The target is a DUF721 domain-containing protein from the Bacteroidota/Chlorobiota group, possibly a single domain of it. The binding site is mostly helical, with nonpolar side chains lying among acidic, basic and amide groups. The binder is a nanobody of 113 residues.

Target sequence: MNNNAQSLKQILSQYLKERGLENIVKEVSVPEVWEQMIGDRAAKVTKIIRFDNRQLIVEVSSPVWRTELRLRSEDIRAKINKALEGEVVREIIIR

Starting nanobody: QVQLQESGGGLVQPGGSLRLSCAASGTTVSGKAMGWYRQAPGKERELVASIFSRDFTFYAESVEGRFTISRDNVKNTLYLQMNSLKPEDTAMYYCRDLRTDSWGQGTQVTVSS

Predicted complex (target, then binder):
Amino acid sequence: MNNNAQSLKQILSQYLKERGLENIVKEVSVPEVWEQMIGDRAAKVTKIIRFDNRQLIVEVSSPVWRTELRLRSEDIRAKINKALEGEVVREIIIR
Amino acid sequence: QVQLQESGGGLVQPGGSLRLSCAASGTTVSGKAMGWYRQAPGKERELVASIFSRDFTFYAESVEGRFTISRDNVKNTLYLQMNSLKPEDTAMYYCRDLRTDSWGQGTQVTVSS
């Protein structure tokens, strides 16, 4: 069987490319899913600073909502990852 | 500017099915974050299902496995297929453009034996 080791390498390379492409699509979707999960009222006082390295960093201008979102952060992370079908967000940092 | 019009509601027996439609004008449903919400009498409006700009979906736990959100970009219409309907699904159903915060006027779904 000609090039058996190279064929496996090509299959794995294609698989990784597809996974990398899917990861990018999931990552760019994080902001809109976050806004859905926190709800309209929280969204008005929340600003996404950045999402990189699987960390979602947000700024909350209301102390009351900051406390509320910190309490819900693990639930919100789980819902985001469920919607995006993967462990896309590892950590939410609420400042 | 953006107008959303729901249709497809009605009276149905438990275990039945309905497909809700949301026709959009002044915007497109393609590539947009859209959602279905419902409000039962005396209760707060709740999220039922969302479809995001890249076609990821989210469902409320109470409807997961029974409801399917989808869109037809040619007809510019958002859908909610509702199967295995229960009396608890009785509510006014609204479609929503999540970015512009635009809502339709709603369509009534009543599940009664």
């Amino acid at each position: 069987m000609n090039n058996n080791a190279q064929s496996l390498k090509q299959i794995l390379s294609q698989y990784l490319k597809e996974r990398g492409l899917e990861n990018i699509v999931k990552e760019v979707s994080v902001p809109e899913v976050w806004e859905q999960m926190i709800g309209d009222r929280a969204a008005k006082v929340t600003k996404i600073i950045r999402f990189d390295n699987r960390q979602l960093i947000v700024e909350v201008s209301s102390p009351v909502w900051r406390t509320e979102l910190r309490l819900r952060s693990e639930d919100i992370r789980a819902k985001i990852n469920k919607a995006l079908e993967g462990e896309v967000v590892r950590e939410i940092i609420i400042r | 500017q953006v107008q959303l019009q729901e249709s497809g509601g009605g009276l149905v027996q438990p275990g039945g099915s309905l497909r809700l439609s949301c026709a959009a004008s002044g915007t497109t449903v393609s590539g947009k974050a859209m959602g279905w919400y419902r409000q039962a009498p005396g209760k707060e409006r709740e999220l039922v299902a969302s479809i995001f700009s890249r076609d990821f979906t989210f469902y409320a736990e109470s409807v997961e496995g029974r409801f399917t959100i989808s869109r037809d970009n040619v007809k510019n219409t958002l859908y909610l297929q509702m199967n295995s309907l229960k009396p608890e699904d009785t509510a006014m159903y609204y479609c929503r453009d999540l970015r512009t915060d635009s809502w339709g006027q709603g369509t009534q779904v009543t599940v009664s034996s």

All structures and effects on binding described here come from prediction, and none from experiment. Numbering runs sequentially along each chain and follows no antibody scheme.

At the start, the nanobody's CDR2 loop supplies most of the contacts, with F52, F56 and F58 resting on a surface formed by target residues 25–37 and 79–84. CDR3 reaches target Q36 and D40, and framework residue E64 pairs with target K82.

## Mutant 1: F52L+F58W

Both mutations are in CDR2, where F52 packs against target E32, V33 and Q36, and F58 against target M37, K79 and A83. Predicted affinity falls far below that of the starting design, and no reliable binding pose emerges. Leucine gives up a flat ring while tryptophan adds bulk, and either could spoil the fit.

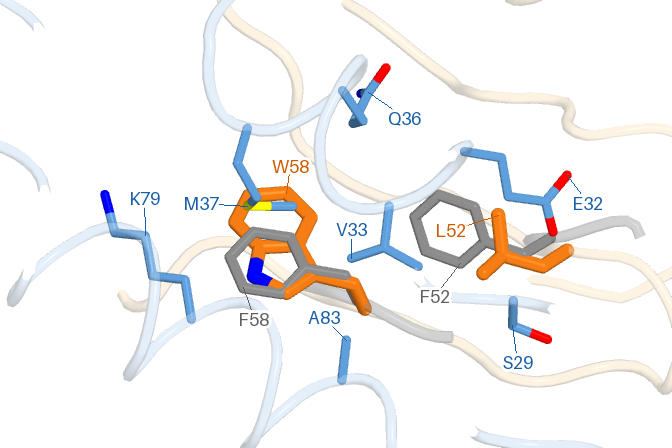
F52L+F58W overlaid on the earlier pose near target E32, V33, Q36 and M37, with old side chains gray, new ones orange and target residues blue. In every panel, a dashed line is a polar contact in that particular model; only those that persist from model to model count as bonds in the text.

## Mutant 2: F58L+R99T

The starting design now loses the F58 ring from beside target M37, K79 and A83, along with R99, a CDR3 residue with no consistent target contact. Predicted binding is much weaker, and the nanobody's placement is uncertain. Reduced packing at 58 is the likelier cause, although R99T could contribute.

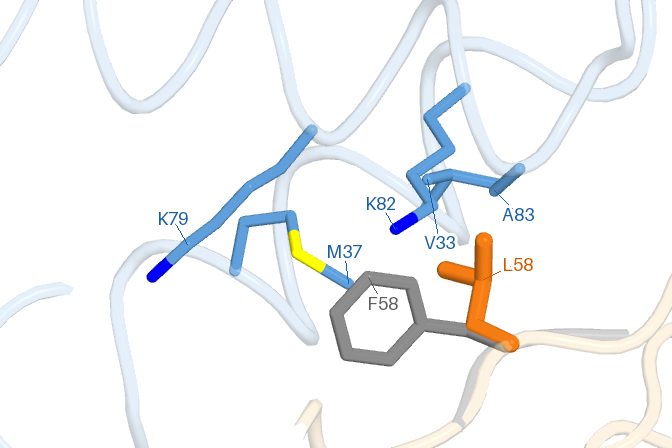
F58L overlaid on the earlier pose near target M37, K79 and A83.

## Mutant 3: A33S+L98I

In the starting nanobody, A33 of CDR1 only grazes target E32, while L98 of CDR3 rests against target Q36. Predicted affinity increases, making this the best design so far, and both mutations are carried forward.

The new serine hydroxyl hydrogen-bonds to E32. I98 makes only faint contact with Q36, but nanobody S50 now packs against that glutamine. The hydrogen bond plausibly helps, though this comparison cannot separate the mutations.

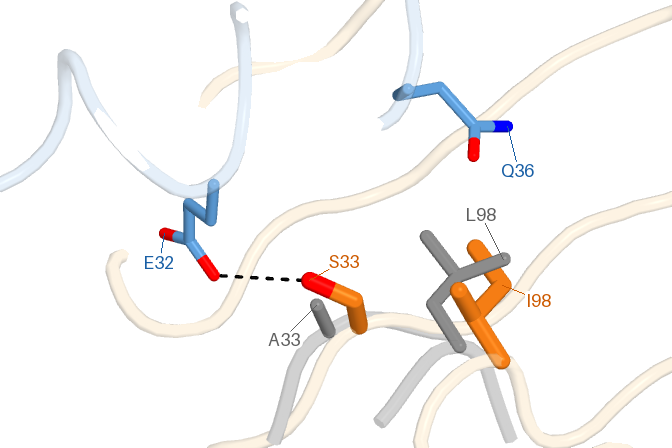
A33S+L98I with target E32 and Q36.

## Mutant 4: S50Y+R96N

S50 in CDR2 hydrogen-bonds to target Q36 and packs against it, and R96 in CDR3 forms a salt bridge with target D40. The mutant has far lower predicted affinity than the best design so far and no dependable pose. Tyrosine may be too large for the space beside Q36, and neutral asparagine cannot supply a salt bridge.

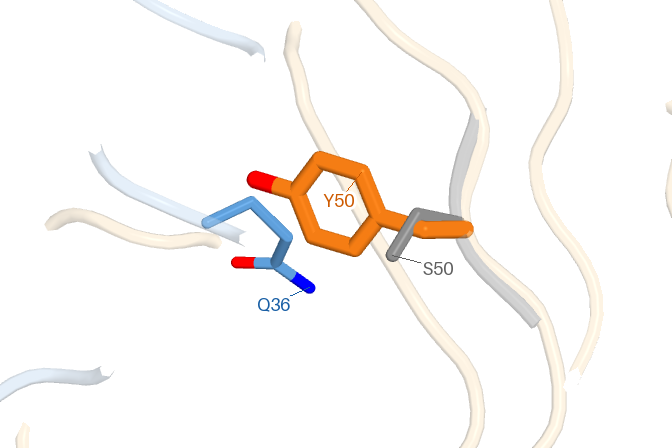
S50Y overlaid on the earlier pose beside target Q36.

## Mutant 5: S33V

This mutation removes the hydroxyl with which nanobody S33 hydrogen-bonds to target E32. Predicted binding is stronger, so the valine joins I98 in the best design so far.

The valine packs against E32, and I98 settles against target Q36. Nanobody L47 and S50 stop packing on Q36, and nanobody D101 no longer lies close to the like-charged target D40. Glutamate has a nonpolar stem as well as a charged tip, and covering that stem may be worth more than an exposed hydrogen bond that competes with water.

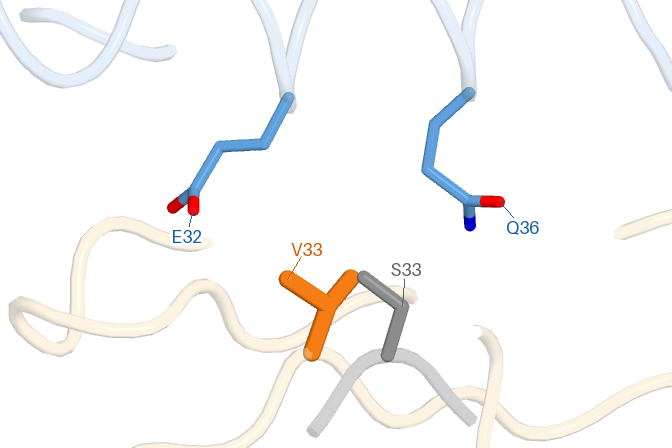
S33V with target E32 and Q36.

## Mutant 6: V33A

The nanobody valine lying against target E32 reverts to alanine, leaving L98I as the only difference from the start. Predicted affinity decreases sharply from the best design so far, and the pose becomes unreliable. A lone methyl group probably covers too little of E32, and I98 does not make up for it.

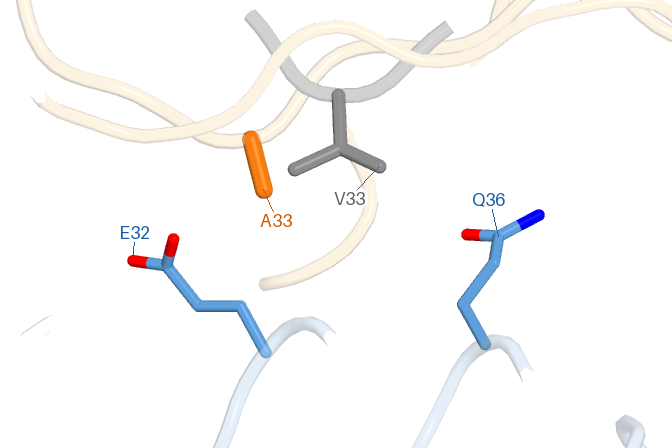
V33A with target E32 and Q36.

## Mutant 7: R96K

Lysine keeps the positive charge with which nanobody R96 pairs with target D40. Predicted affinity is lower, so arginine stays.

K96 still forms the salt bridge. Elsewhere, nanobody S50 gains packing on target Q36, F58 reaches target A83, and R99 pairs with target E35. These gains do not explain the decline, but arginine's broad guanidinium group may engage the aspartate better than lysine's amine does.

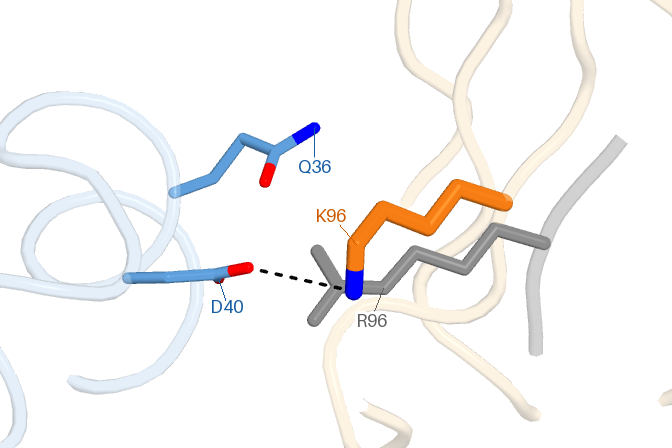
R96K with target Q36 and D40.

## Mutant 8: F52Y

A hydroxyl is added to the nanobody ring that sits on target E32, V33 and Q36. Predicted binding becomes much weaker.

Y52 keeps that packing and hydrogen-bonds to Q36, but nanobody S50 loses its own bond to Q36. Target A83 trades contact with nanobody F56 for F58, and nanobody D101 comes near target D40 again. The hydroxyl may be costly to bury and may nudge its neighbors out of place.

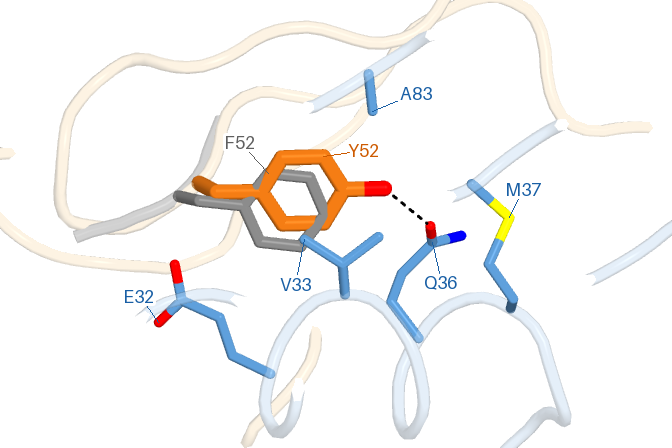
F52Y with target E32, V33, Q36, M37 and A83.

## Mutant 9: S50W+R96T

These mutations replace the nanobody's S50, which hydrogen-bonds to target Q36, and R96, the partner of target D40. A large drop in predicted affinity follows, with no trustworthy pose. As in mutant 4, likely crowding at 50 coincides with loss of charge at 96, so their shares are unknown.

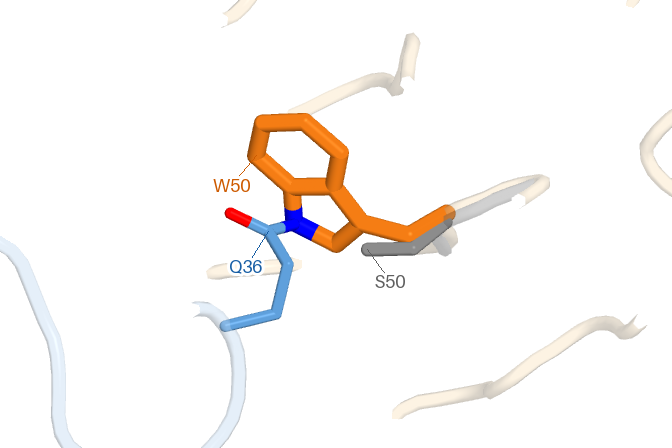
S50W overlaid on the earlier pose beside target Q36.

## Mutant 10: V33H+S50L

Nanobody V33 packs against target E32, and S50 offers its hydroxyl to target Q36. With both replaced, predicted binding is far weaker and the complex is poorly defined. Histidine may not fit where the compact valine does, while leucine adds bulk and cannot form serine's side-chain hydrogen bond.

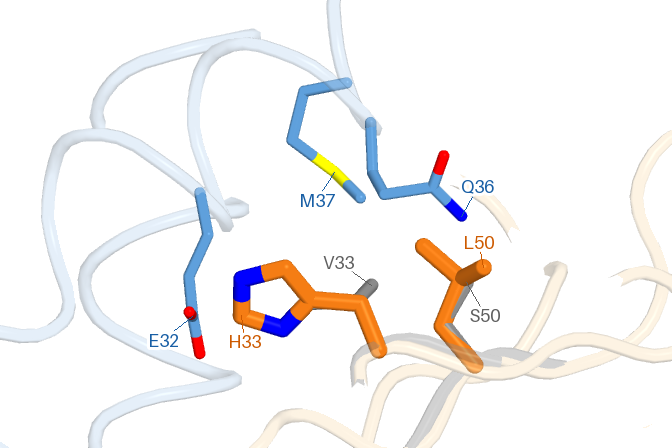
V33H+S50L overlaid on the earlier pose near target E32, Q36 and M37.

## Mutant 11: F58D

In the best design so far, F58 lies against target M37 and K79. Aspartate here lowers predicted affinity greatly and leaves the pose uncertain. Although a carboxylate could in principle pair with K79, this spot seems to need a broad nonpolar surface against the methionine and the lysine's hydrocarbon stem.

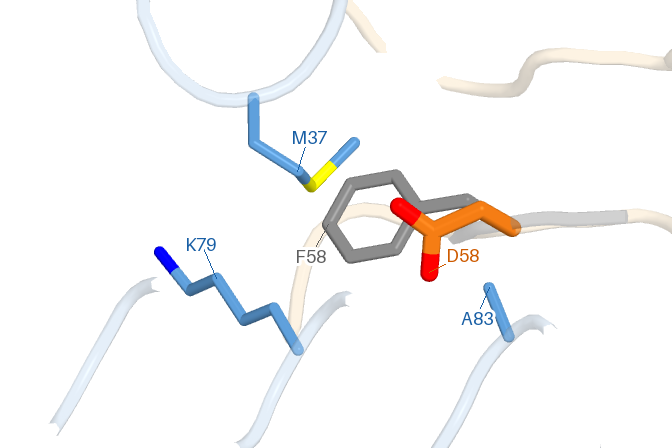
F58D overlaid on the earlier pose near target M37, K79 and A83.

## Mutant 12: S53N

S53 in CDR2 holds target E32 through both backbone and side-chain hydrogen bonding. Predicted affinity decreases steeply, and the nanobody has no clear placement. Asparagine can also donate hydrogen bonds, but its longer side chain probably cannot reproduce serine's close-range geometry.

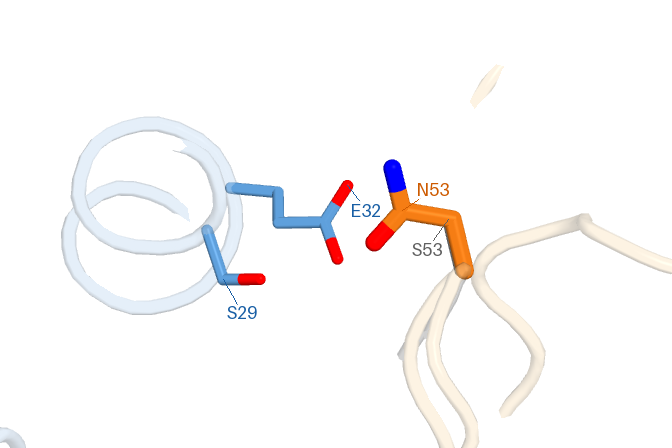
S53N overlaid on the earlier pose near target S29 and E32.

## Mutant 13: F52Y+I98V

The nanobody's F52 contacts target E32, V33 and Q36, and I98 also leans on Q36. Predicted binding is much weaker than for the best design so far.

Y52 again keeps the packing and hydrogen-bonds to Q36, while the shorter V98 hardly reaches it and nanobody L47 gains contact there. The shifts at target A83 and D40 seen in mutant 8 recur, but S50 keeps its bond. Loss of that bond is therefore unlikely to be the whole explanation for tyrosine's effect.

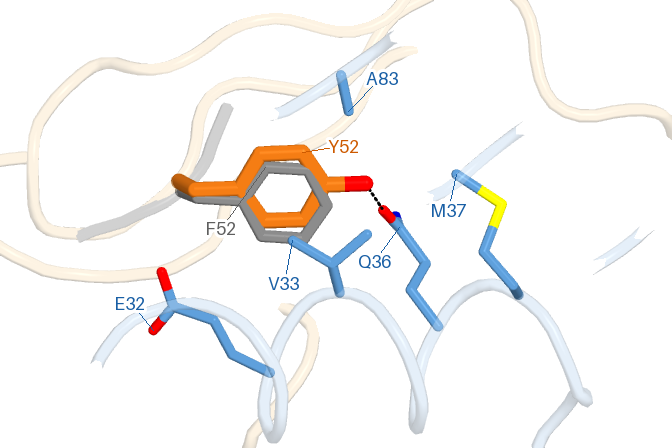
F52Y with target E32, V33, Q36, M37 and A83.

## Mutant 14: F58L+I98H

The nanobody residues replaced are F58, which covers target M37 and K79, and I98, which packs against target Q36. The result is a far lower predicted affinity.

L58 keeps M37 but loses K79, and H98 hydrogen-bonds to Q36. Nanobody S50 gains packing on Q36, while F56 loses target A83. Polar contact may be a poor exchange for the lost packing, though neither mutation is tested alone.

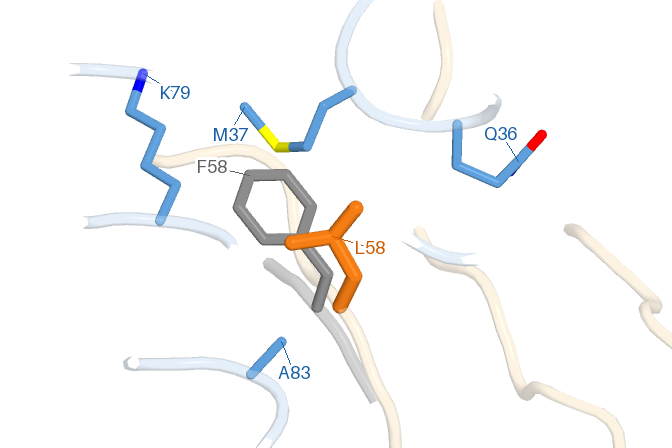
F58L with target Q36, M37, K79 and A83.

## Mutant 15: F58K+R96K

Lysines replace nanobody F58, beside target M37 and K79, and R96, opposite target D40. Predicted affinity decreases greatly, and no credible pose is found. R96K alone costs less, which implicates F58K, probably because it removes the ring and brings a positive charge near K79.

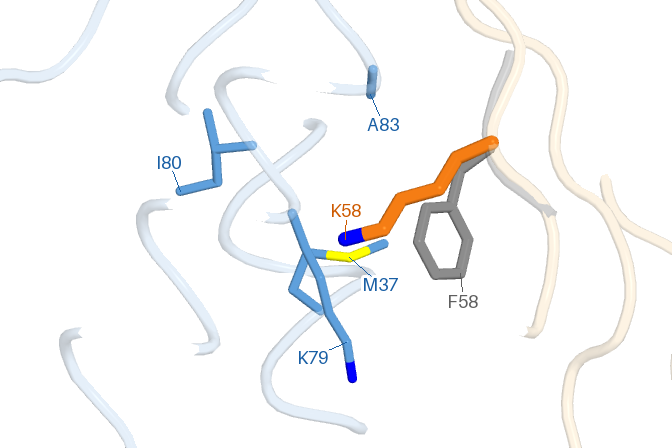
F58K overlaid on the earlier pose near target M37, K79, I80 and A83.

## Mutant 16: R96W

Tryptophan takes the place of the nanobody arginine that pairs with target D40. Predicted binding weakens severely, and the pose is unresolved. A bulky, neutral ring cannot balance the aspartate's charge, which may explain why it fares worse than lysine.

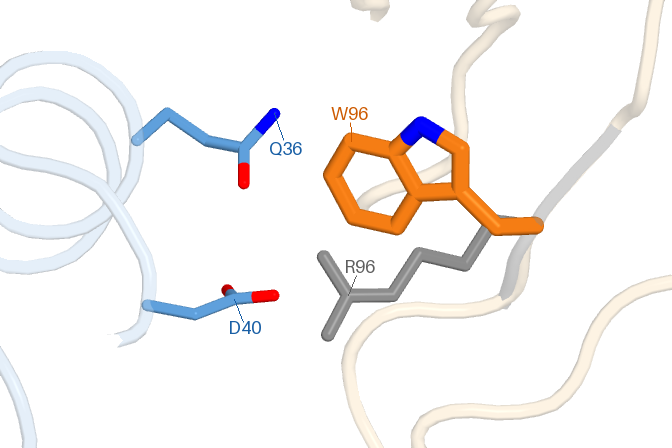
R96W overlaid on the earlier pose near target Q36 and D40.

## Mutant 17: V33D

Nanobody V33, packed against target E32, becomes a residue of similar size with a negative charge. Predicted affinity is much lower, with no reliable pose. The aspartate probably repels E32 as well as giving up valine's nonpolar contact.

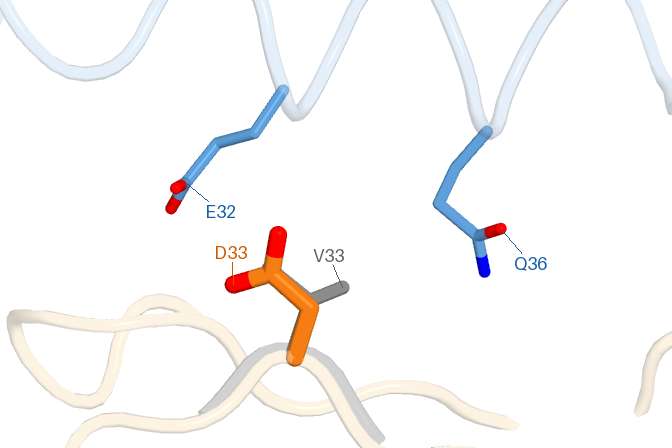
V33D overlaid on the earlier pose near target E32 and Q36.

## Mutant 18: F56S+I98Y

F56 in CDR2 now spans target K26, A83, L84 and E85, while I98 in CDR3 touches target Q36. The mutant shows a large decrease in predicted affinity and cannot be placed with confidence. Serine would leave much of the F56 patch uncovered, and tyrosine may crowd Q36, so either could be responsible.

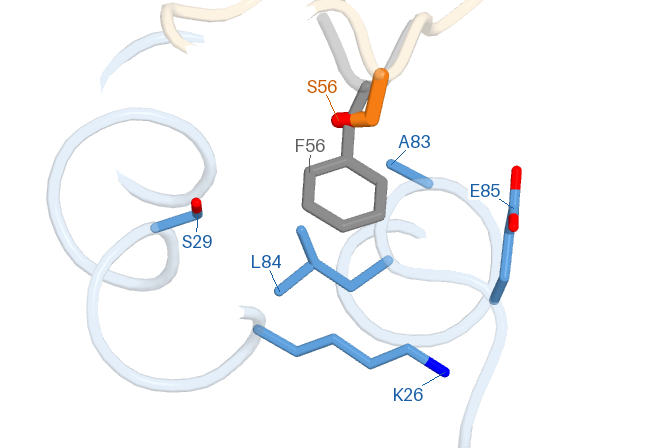
F56S overlaid on the earlier pose near target K26, A83, L84 and E85.

## Mutant 19: F52D

The nanobody ring resting on target E32, V33 and Q36 is exchanged for a small acidic side chain. Predicted binding is far weaker, and the pose is again doubtful. Aspartate would uncover the target's valine and put negative charge near E32, both likely penalties.

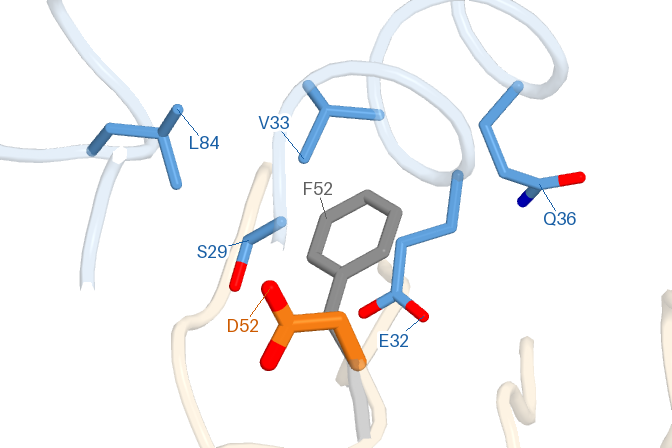
F52D overlaid on the earlier pose near target E32, V33 and Q36.

## The final design and its site

The best design overall is mutant 5, which differs from the start by A33V+L98I. Its predicted affinity is much higher than that of the starting nanobody, and its interface is modelled with confidence.

Final nanobody: QVQLQESGGGLVQPGGSLRLSCAASGTTVSGKVMGWYRQAPGKERELVASIFSRDFTFYAESVEGRFTISRDNVKNTLYLQMNSLKPEDTAMYYCRDIRTDSWGQGTQVTVSS

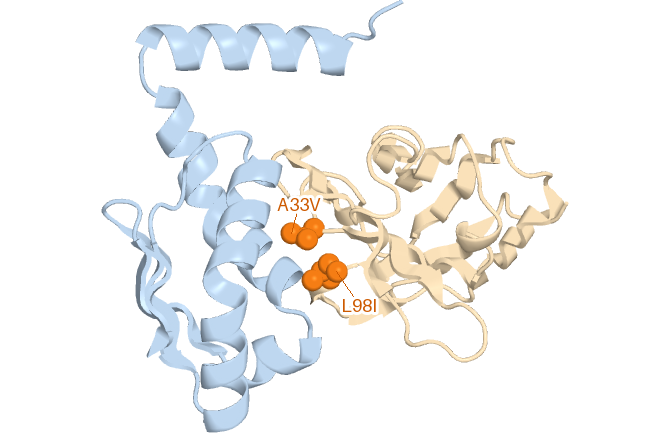
The final complex, with the target pale blue, the nanobody pale orange and the side chains that differ from the start as orange spheres.

The predictions favor a binder that covers this site with well-fitted nonpolar groups, including over the stems of its charged and polar residues. Phenylalanine is preferred at nanobody position 52, over target E32, V33 and Q36, and at 58, over target M37 and K79. At position 33, valine against target E32 does better than serine, alanine or aspartate. F56 and I98 extend the packing, although their individual contributions are less certain.

Around this packing, the favored polar residues are serine at nanobody position 53 for target E32 and arginine at 96 for target D40. A small serine also appears suited to 50, beside target Q36, though it is replaced only alongside other mutations. Nanobody R54, against target V25 and V28, and E64, paired with target K82, complete the interface but remain untested.

The predictions argue against negative charge at nanobody positions 33, 52 and 58, loss of positive charge at 96, and probably extra bulk at 50 and 53. They also caution against judging a mutation by its new hydrogen bonds: at this site, preserving close nonpolar packing appears to matter more.